# Sixteen residues of contact, one acid: editing a minibinder against RNA 2',3'-cyclic phosphodiesterase

The residue that stands out here is an aspartate. It sits in a target loop among lysines and arginines, so a binder meets a mostly positive surface with one negative spot in it. The target is RNA 2',3'-cyclic phosphodiesterase from Planococcaceae, possibly one domain of it, and the binder is a 74-residue minibinder.

Target sequence: MKRHYFIGIPIPAQVEEIADKFKKEYSLRRYYKVLTYRDDLHVTLLYLGAVEAQQLPFVKNQLAEIAKKTTSFSLSINGLSYFGSKSDPRVIYLAIDENLSLTHLQQKINASIPSLLGIPKTDRFVPHITIAKKRKTQENLDIEKQTITPIEVSVPSFSLFTIYPEKLPKYEAIATFSCLTL

Starting binder sequence: MKPLEELTDFQLIQLLANTLAKPQFQGVEFSEEDKKIIEIVKDYRGEGDIDDDELSDEIKQKMINFYEELIKRQ

Predicted structure:
């Protein structure tokens, strides 16, 4: 089996407290097979799937070039939300405020990396931090979309992650790309 | 393009979303079975969750078959 990769932003420990609060408040372990481990919290910029070893240097080079043209920025975590329907929420996530710097970074990655790998470009980016996924019961979960007191997170870099499904933490940064500082 | 069977679930969904967005498919009436696939594509578009197996093998095969029929119409 070929190893899977994604490009993402690691989310620091200060966010783990609110994630844990919601996991406990809504008893998410009862409803979902996967609760995101505290050291695995992240924002996905682009999921790559399997990547041939000979392609990795080209991906890394392109990401390094993108980082040279990206100024570090902050994002704001402002809520709890979900993908799916109210009657069947598939993925529970921490919501991120609209952020042009984050969107522009994703757009630069989406403009070049998919064609290097022969995968489709994304046409919609919904930035989020997954805390629970893979529903394991049909029981009604009484959860509402809500705002929280915003948590500001600095983004000085982004990383290429590989995935070890059997480990905790499951995600390993194999390369990190520092953004410009002002 | 990678072979279809090497795409992840979300990549296959994205491929269908991009194809269905083309002008030649606007206003087309699809079968009820194809409409179910289109609804799944709309519902999952933009999630992009990593290493996620969201689709059953049956649904995946129906999506592949649908894509292959769409490209024949181009």
């Amino acid at each position: 089996m070929k190893r899977h990769y994604f490009i993402g932003i690691p989310i620091p420990a200060q966010v783990e407290e609110i994630a844990d609060k919601f996991k406990k408040e809504y008893s998410l372990r009862r409803y979902y097979k996967v609760l995101t481990y505290r050291d695995d919290l992240h924002v996905t910029l682009l999921y790559l799937g399997a990547v041939e070893a000979q392609q990795l240097p080209f991906v890394k080079n392109q990401l390094a070039e993108i980082a040279k043209k990206t100024t570090s920025f902050s994002l704001s975590i402002n809520g709890l939300s979900y993908f799916g329907s109210k009657s069947d929420p598939r993925v529970i996530y921490l919501a991120i405020d609209e952020n042009l710097s984050l969107t522009h970074l994703q757009q630069k990655i989406n403009a070049s990396i998919p064609s290097l790998l022969g995968i489709p470009k994304t046409d919609r980016f919904v930035p989020h931090i997954t805390i629970a996924k893979k529903r394991k019961t049909q029981e009604n979960l009484d959860i509402e979309k809500q705002t929280i007191t915003p948590i500001e997170v600095s983004v000085p870099s982004f990383s290429l992650f590989t995935i070890y499904p059997e480990k905790l933490p499951k995600y390993e940064a194999i390369a990190t790309f520092s953004c410009l500082t002002l | 393009m990678k072979p279809l069977e090497e795409l992840t679930d979300f990549q296959l969904i994205q491929l269908l979303a991009n194809t269905l967005a083309k002008p030649q498919f606007q206003g087309v009436e699809f079968s009820e079975e194809d409409k179910k696939i289109i609804e799944i594509v709309k519902d999952y578009r933009g999630e992009g969750d990593i290493d996620d197996d969201e689709l059953s093998d049956e649904i995946k095969q129906k999506m592949i078959n649908f894509y292959e029929e769409l490209i024949k119409r181009q």

That aspartate is the target's D123, with K121 and R124 close by in sequence and R90, K133 and K134 also at the site. P120 and I119 add a greasy patch, and Y47 and F83 add aromatic faces. Two His-x-Thr motifs, H42/T44 and H128/T130, mark this as a 2H phosphoesterase.

In the starting model, the binder's first loop and helix 1 cover the stretch from G118 to D123, while helix 2 and the loop after it face R90, D123 and R124. Structures and verdicts alike are computed; they reflect predicted interface quality, and no experiment stands behind them.

Each variant below is built on the running best at that point.

## Q14T, N18S, D52F

Q14, in helix 1, lies against P120, K121 and T122 and hydrogen-bonds to D123. N18, further along the helix, hydrogen-bonds to the backbone of K121. D52, in the loop after helix 2, has no steady target contact.

If all three changes are made, binding to the target is predicted to be poorer, so the running best stays. T14 keeps P120 and T122 but loses K121 and the bond to D123, S18 only grazes D123, and F52 still touches nothing steadily. The shorter side chains at 14 and 18 probably reach less, though the trial can't separate the changes.

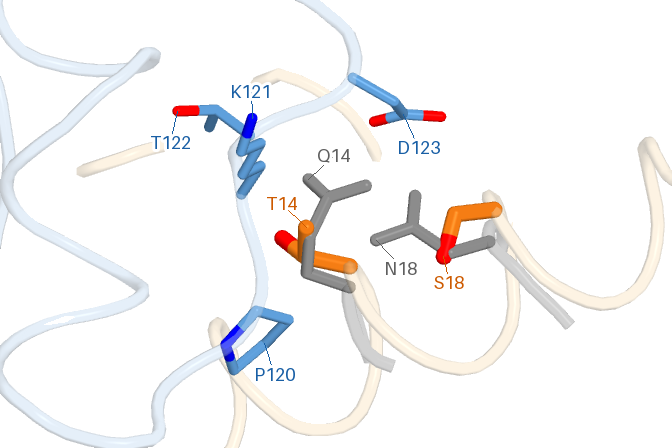
Q14T and N18S near the target's P120, K121, T122 and D123, with the old side chains gray, the new ones orange and the target's residues blue. Here and below, any dashes link polar atoms that lie close in one sampled model; the discussion ignores those that don't recur across predictions.

## Y44R

Y44, in helix 2, lies flat against the target's R90.

Predicted binding is what is examined for the Y44R variant, and the result is about parity with the running best, which is kept. R44 still leans on R90, but now two positive charges sit close together, and D43's backbone hydrogen bond to R90 disappears. The surviving contact may offset the repulsion.

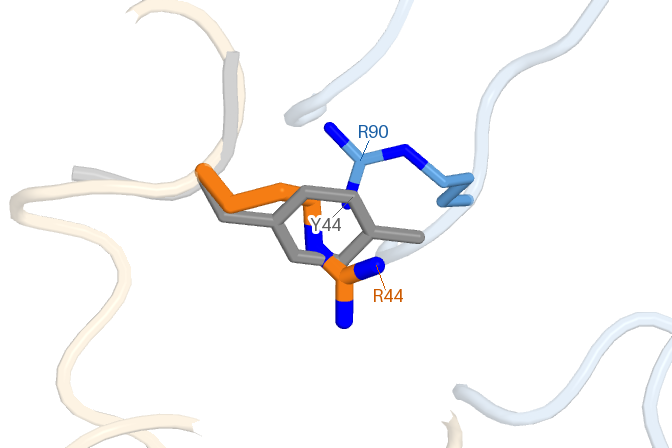
Y44R beside the target's R90.

## Q11W

Q11, in helix 1, hydrogen-bonds to the backbone of L48 and rests on I119 and P120.

In the model, the complex between the target and the Q11W variant binds far less tightly than the running best, which stays in place. The prediction doesn't settle on a placement for the binder, so there are no new contacts to read. Tryptophan is much bulkier than glutamine, and may simply not fit here.

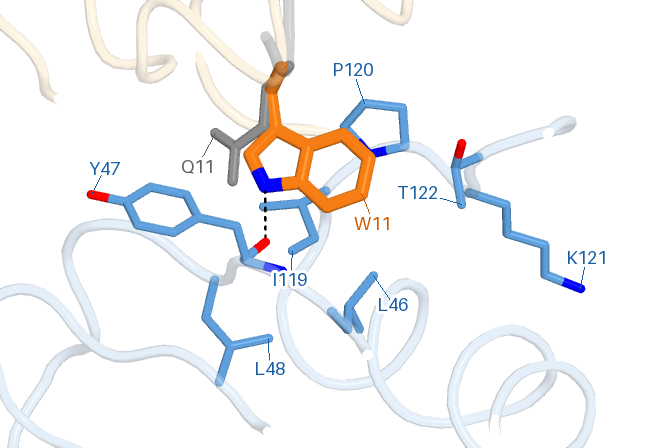
Q11W with the target's L46, Y47, L48, I119, P120, K121 and T122.

## K2E, Q14M, G46P

K2, in the first loop, hydrogen-bonds to the backbone of A50, pairs backbone to backbone with G118 and covers I119. Q14 has the P120 to D123 contacts described above. G46, in the loop after helix 2, only brushes R124 and V126.

The three changes together are expected to weaken binding severely, and the running best is unchanged. No trustworthy pose emerges, so the contacts can't say which change matters. K2E reverses a charge and Q14M gives up a polar group, and either could plausibly hurt.

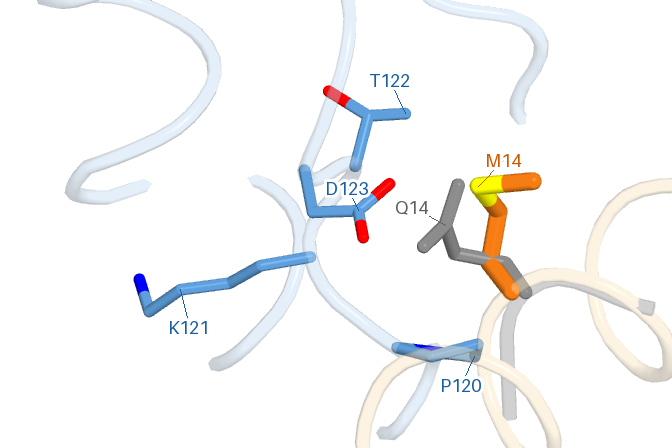
Q14M, laid onto the earlier design's pose, near the target's P120, K121, T122 and D123.

## K2M, L15S

K2 makes the A50, G118 and I119 contacts just described. L15, in helix 1, sits against P120.

If K2M and L15S are made together, predicted binding is likely to be far poorer, and neither is carried forward. Again the model gives no reliable placement. Methionine can't replace lysine's charge or its side-chain hydrogen bond, which is a likely part of the problem, but L15S is a possible contributor too.

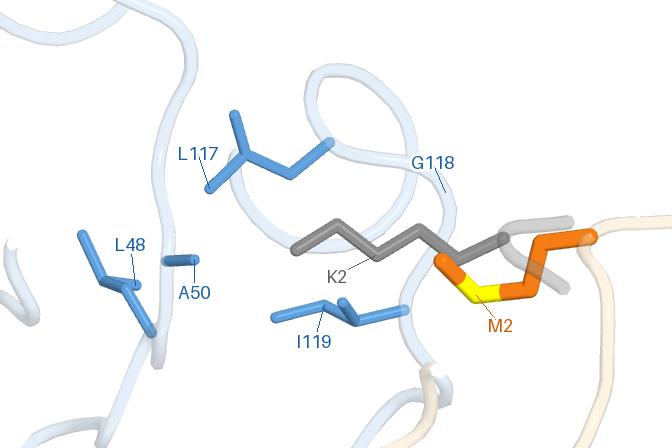
K2M, laid onto the earlier design's pose, near the target's L48, A50, L117, G118 and I119.

## R45M, I50V

R45, in the loop after helix 2, forms a salt bridge with D123, and its backbone hydrogen-bonds to R124. I50, further along that loop, rests on Y47 and Y171.

Predicted binding is what is examined for this variant, and the result is a large loss relative to the running best, which stays. M45 touches only R124, V50 has no steady contact, and Q14 loses both K121 and its bond to D123. An uncharged methionine can't form the salt bridge to D123, which probably costs something, but I50V is mixed in.

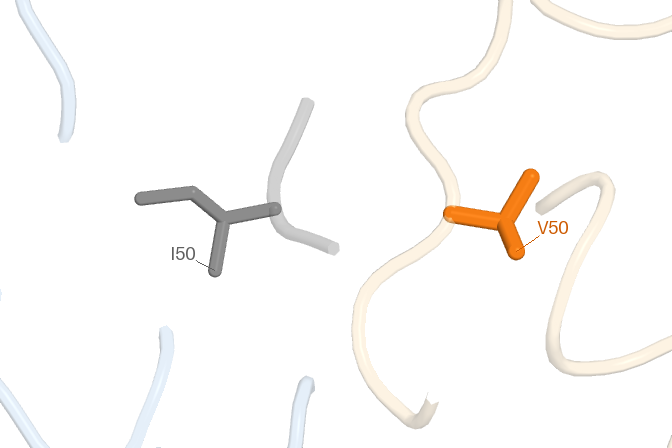
I50V, with the old binder laid onto the new pose and no target residue close enough to be drawn.

## M1Y, T8W, I50W

M1 sits on P120, T8 (in the loop before helix 1) on Y47, and I50 on Y47 and Y171.

The complex between the target and this triple variant is predicted to bind less tightly than the running best, which is retained. Y1 covers I119 as well as P120, W8 moves to H4, and W50 just skims Y47. Large aromatics don't seem to buy more contact at 8 and 50, though which change costs most is unknown.

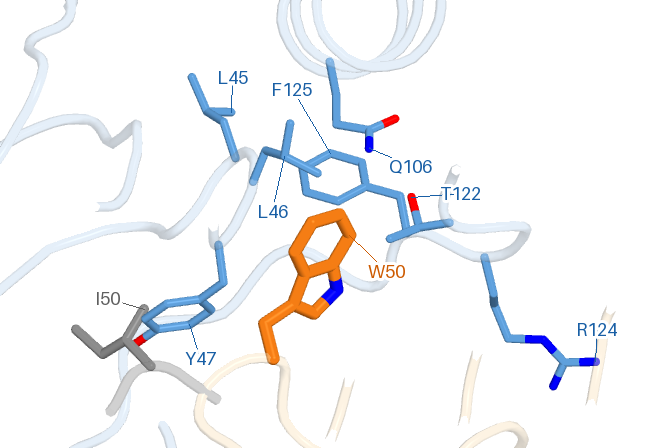
I50W, with the old binder laid onto the new pose, near the target's L45, L46, Y47, Q106, T122, R124 and F125.

## I50T

Here I50, with its contacts to Y47 and Y171, is changed alone.

I50T is expected to leave binding about as it is, and the running best stays. T50 has only faint contact with Y47 and K133, while the backbone of D53 gains a hydrogen bond to K134. That new bond may make up for the lost greasy contact.

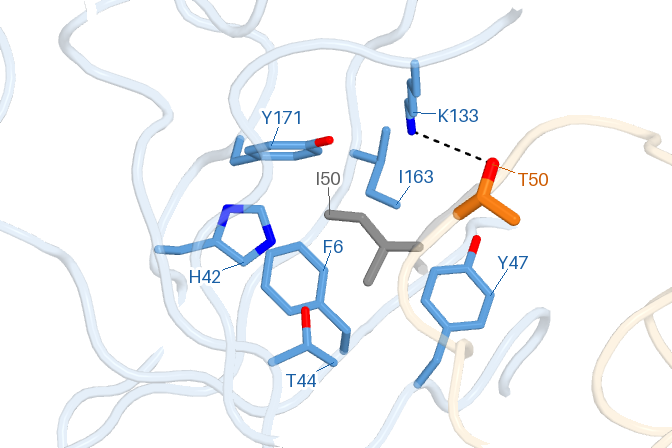
I50T with the target's F6, H42, T44, Y47, K133, I163 and Y171.

## L15A

L15 rests on P120 from helix 1.

If L15A is made, predicted binding is likely to be comparable, and the running best is not replaced. A15 still sits against P120. Even a small nonpolar side chain seems to be enough at this spot.

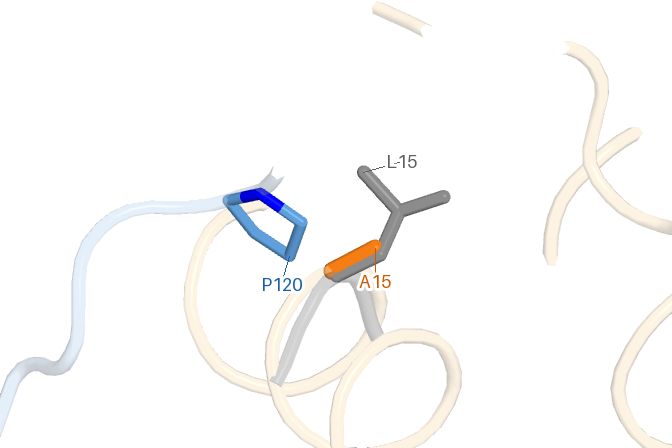
L15A beside the target's P120.

## G46E

G46 has only slight contact with R124 and V126.

Predicted binding is what is examined for the G46E variant, and the result is a large loss relative to the running best, which stays. E46 finds no steady partner and the binder shifts. Q14 leaves P120 and K121 for D123, N18 loses its bond to K121, E47 reaches G84 and D51 reaches K133. An acid near R124 sounds reasonable on charge alone, so the contacts show what is lost but not why the pose moves.

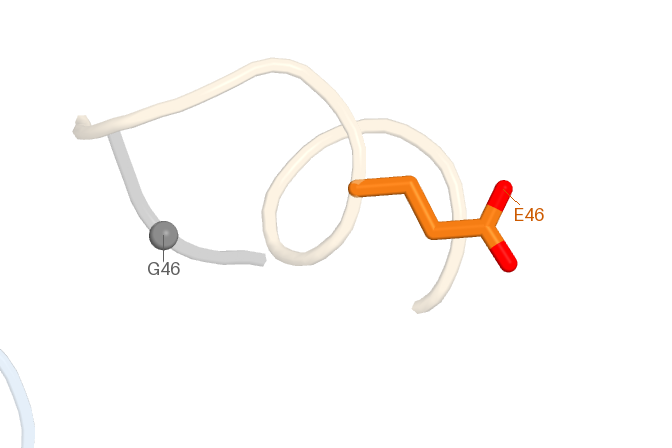
G46E, with the old binder laid onto the new pose and no target residue close enough to be drawn.

## T8L, D51M

T8 touches Y47. D51, in the loop after helix 2, comes near Y47, K133 and K134 without settling on any.

In the model, the complex between the target and this variant binds less tightly than the running best, which is kept. L8 covers H4 and Y47, and M51 lies on Y47. The extra greasy contact doesn't pay off, perhaps because D51's negative charge near two lysines is gone.

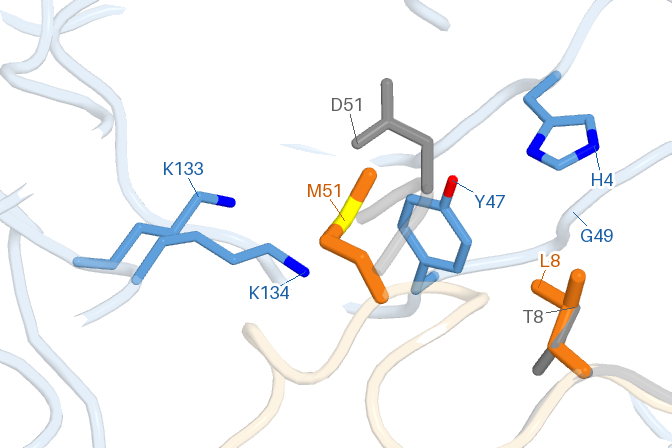
T8L and D51M, with the old binder laid onto the new pose, near the target's H4, Y47, G49, K133 and K134.

## Y44R, G46D

Y44 lies on R90, and G46 brushes R124 and V126.

The pair is expected to improve binding, and both changes are carried forward in a new running best. R44 sits on R90 despite the like charge. D46 forms a salt bridge with R124 and touches F83 and V126. R45 now leans on R124 and A17 on D123, while Q14 swaps P120 and K121 for a hydrogen bond to D123's backbone. Since Y44R alone is predicted to be neutral, the gain probably involves D46's charge, either by itself or in combination.

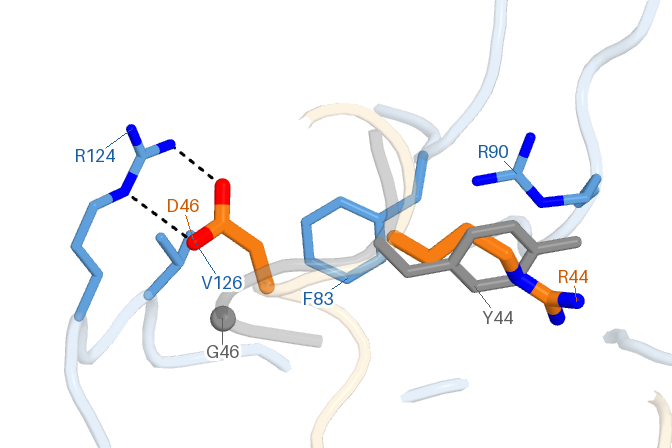
Y44R and G46D near the target's F83, R90, R124 and V126.

## F10M, Q61E, E68K

F10 is in helix 1, and Q61 and E68 are in helix 3. None has a steady target contact.

If these three changes are made, predicted binding is likely to be better, and all three join the running best. The new residues don't touch the target either. Q14 regains P120 and K121 and rests on D123, but loses its bond to D123's backbone, and A17 lets go of D123. The contacts don't clearly explain the gain.

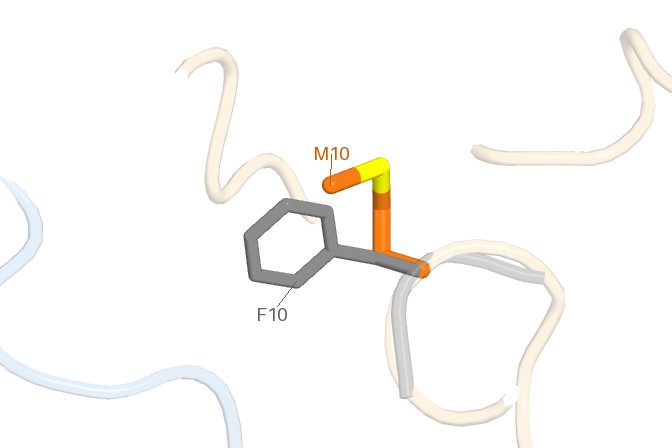
F10M, with no target residue close enough to be drawn.

## D9F

D9, at the start of helix 1, has no steady target contact.

Predicted binding is what is examined for the D9F variant, and the result is a gain over the running best, so D9F is kept. F9 doesn't contact the target, and T8 even loses Y47. Nothing at the interface accounts for the improvement.

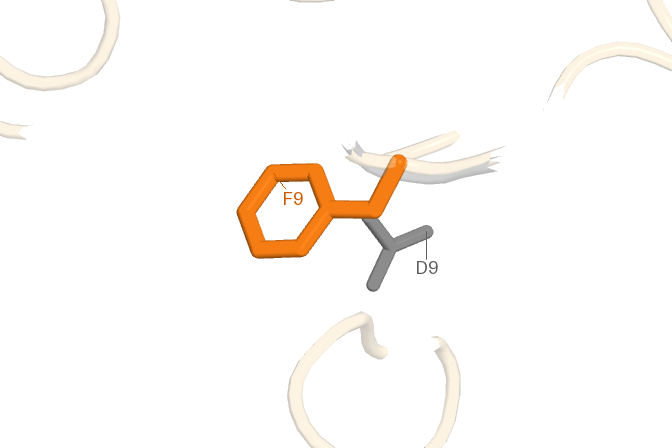
D9F, with no target residue close enough to be drawn.

## E54Y

E54, in the loop before helix 3, sits against K134.

The complex between the target and the E54Y variant is predicted to bind far less tightly than the running best, which stays. Y54 has no steady contact, and the binder adopts a different pose. Tyrosine lacks the negative charge that suits K134, a likely contributor.

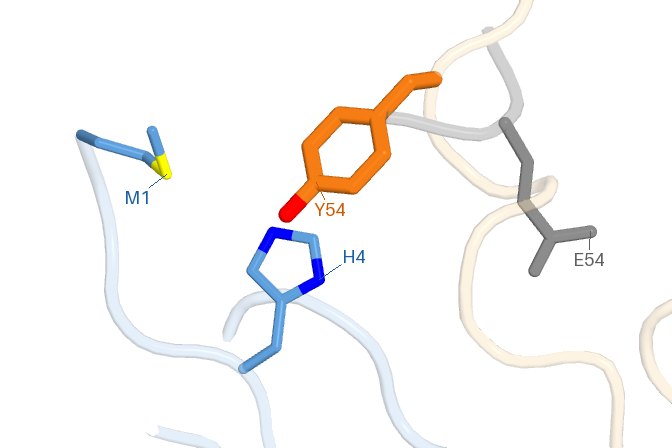
E54Y, with the old binder laid onto the new pose, near the target's M1 and H4.

## M1A, N18D, D49H

In the running best, the binder's M1 sits on G118, N18 hydrogen-bonds to K121's backbone, and D49 (in the loop after helix 2) rests on Y47.

Together these changes are expected to weaken binding severely, and none is kept. A1 touches nothing steadily, D18 faces D123, and H49 moves to F83. The pose shifts: the binder's K2 loses its backbone pairing with G118, Q14 loses K121 and T122, T8 regains Y47, and the binder's E6 pairs with the target's K2 but crowds the target's E52. Two acids facing each other at D18 and D123 is a plausible cost, though not an isolated one.

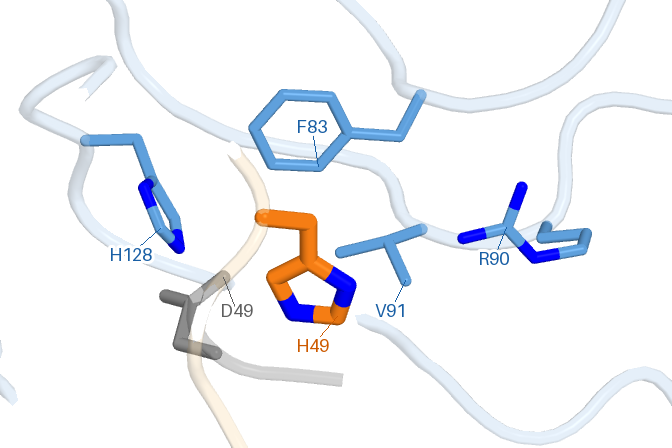
D49H, with the old binder laid onto the new pose, near the target's F83, R90, V91 and H128.

## The best design

The overall best is the D9F variant, which carries D9F, F10M, Y44R, G46D, Q61E and E68K. It is predicted to bind far better than the start, with a confidently modelled interface.

Final binder sequence: MKPLEELTFMQLIQLLANTLAKPQFQGVEFSEEDKKIIEIVKDRRDEGDIDDDELSDEIKEKMINFYKELIKRQ

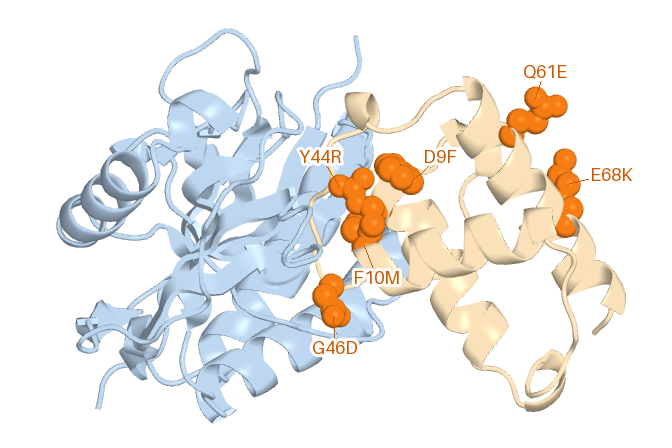
The whole final complex, with the target pale blue, the binder pale orange and the side chains that differ from the start as orange spheres.

## What this target wants from a binder

The predictions favor polar side chains on helix 1 that reach the loop from I119 to D123: Q11 for L48's backbone, Q14 for D123 and its neighbors, and N18 for K121's backbone. Q11W fails alone; the evidence at 14 and 18 comes only from combined changes. K2 looks worth keeping, with the same caution. Position 15 needs only something small and nonpolar against P120.

Past helix 2, charge should mirror the target. The final model sets D43 and E47 against R90, R45 against D123, D46 against R124, and D51, D53 and E54 against K133 and K134. Of these, E54 has the clearest support, from a single change. Position 46 is exacting: aspartate does well alongside Y44R, while glutamate alone does badly.

What to avoid, on these predictions, is bulk at 11, an acid facing D123, and trading charged residues for greasy ones near the lysines. Position 50 tolerates threonine, so its greasy contact seems dispensable. The gains from changes away from the interface are a reminder that contacts don't tell the whole story.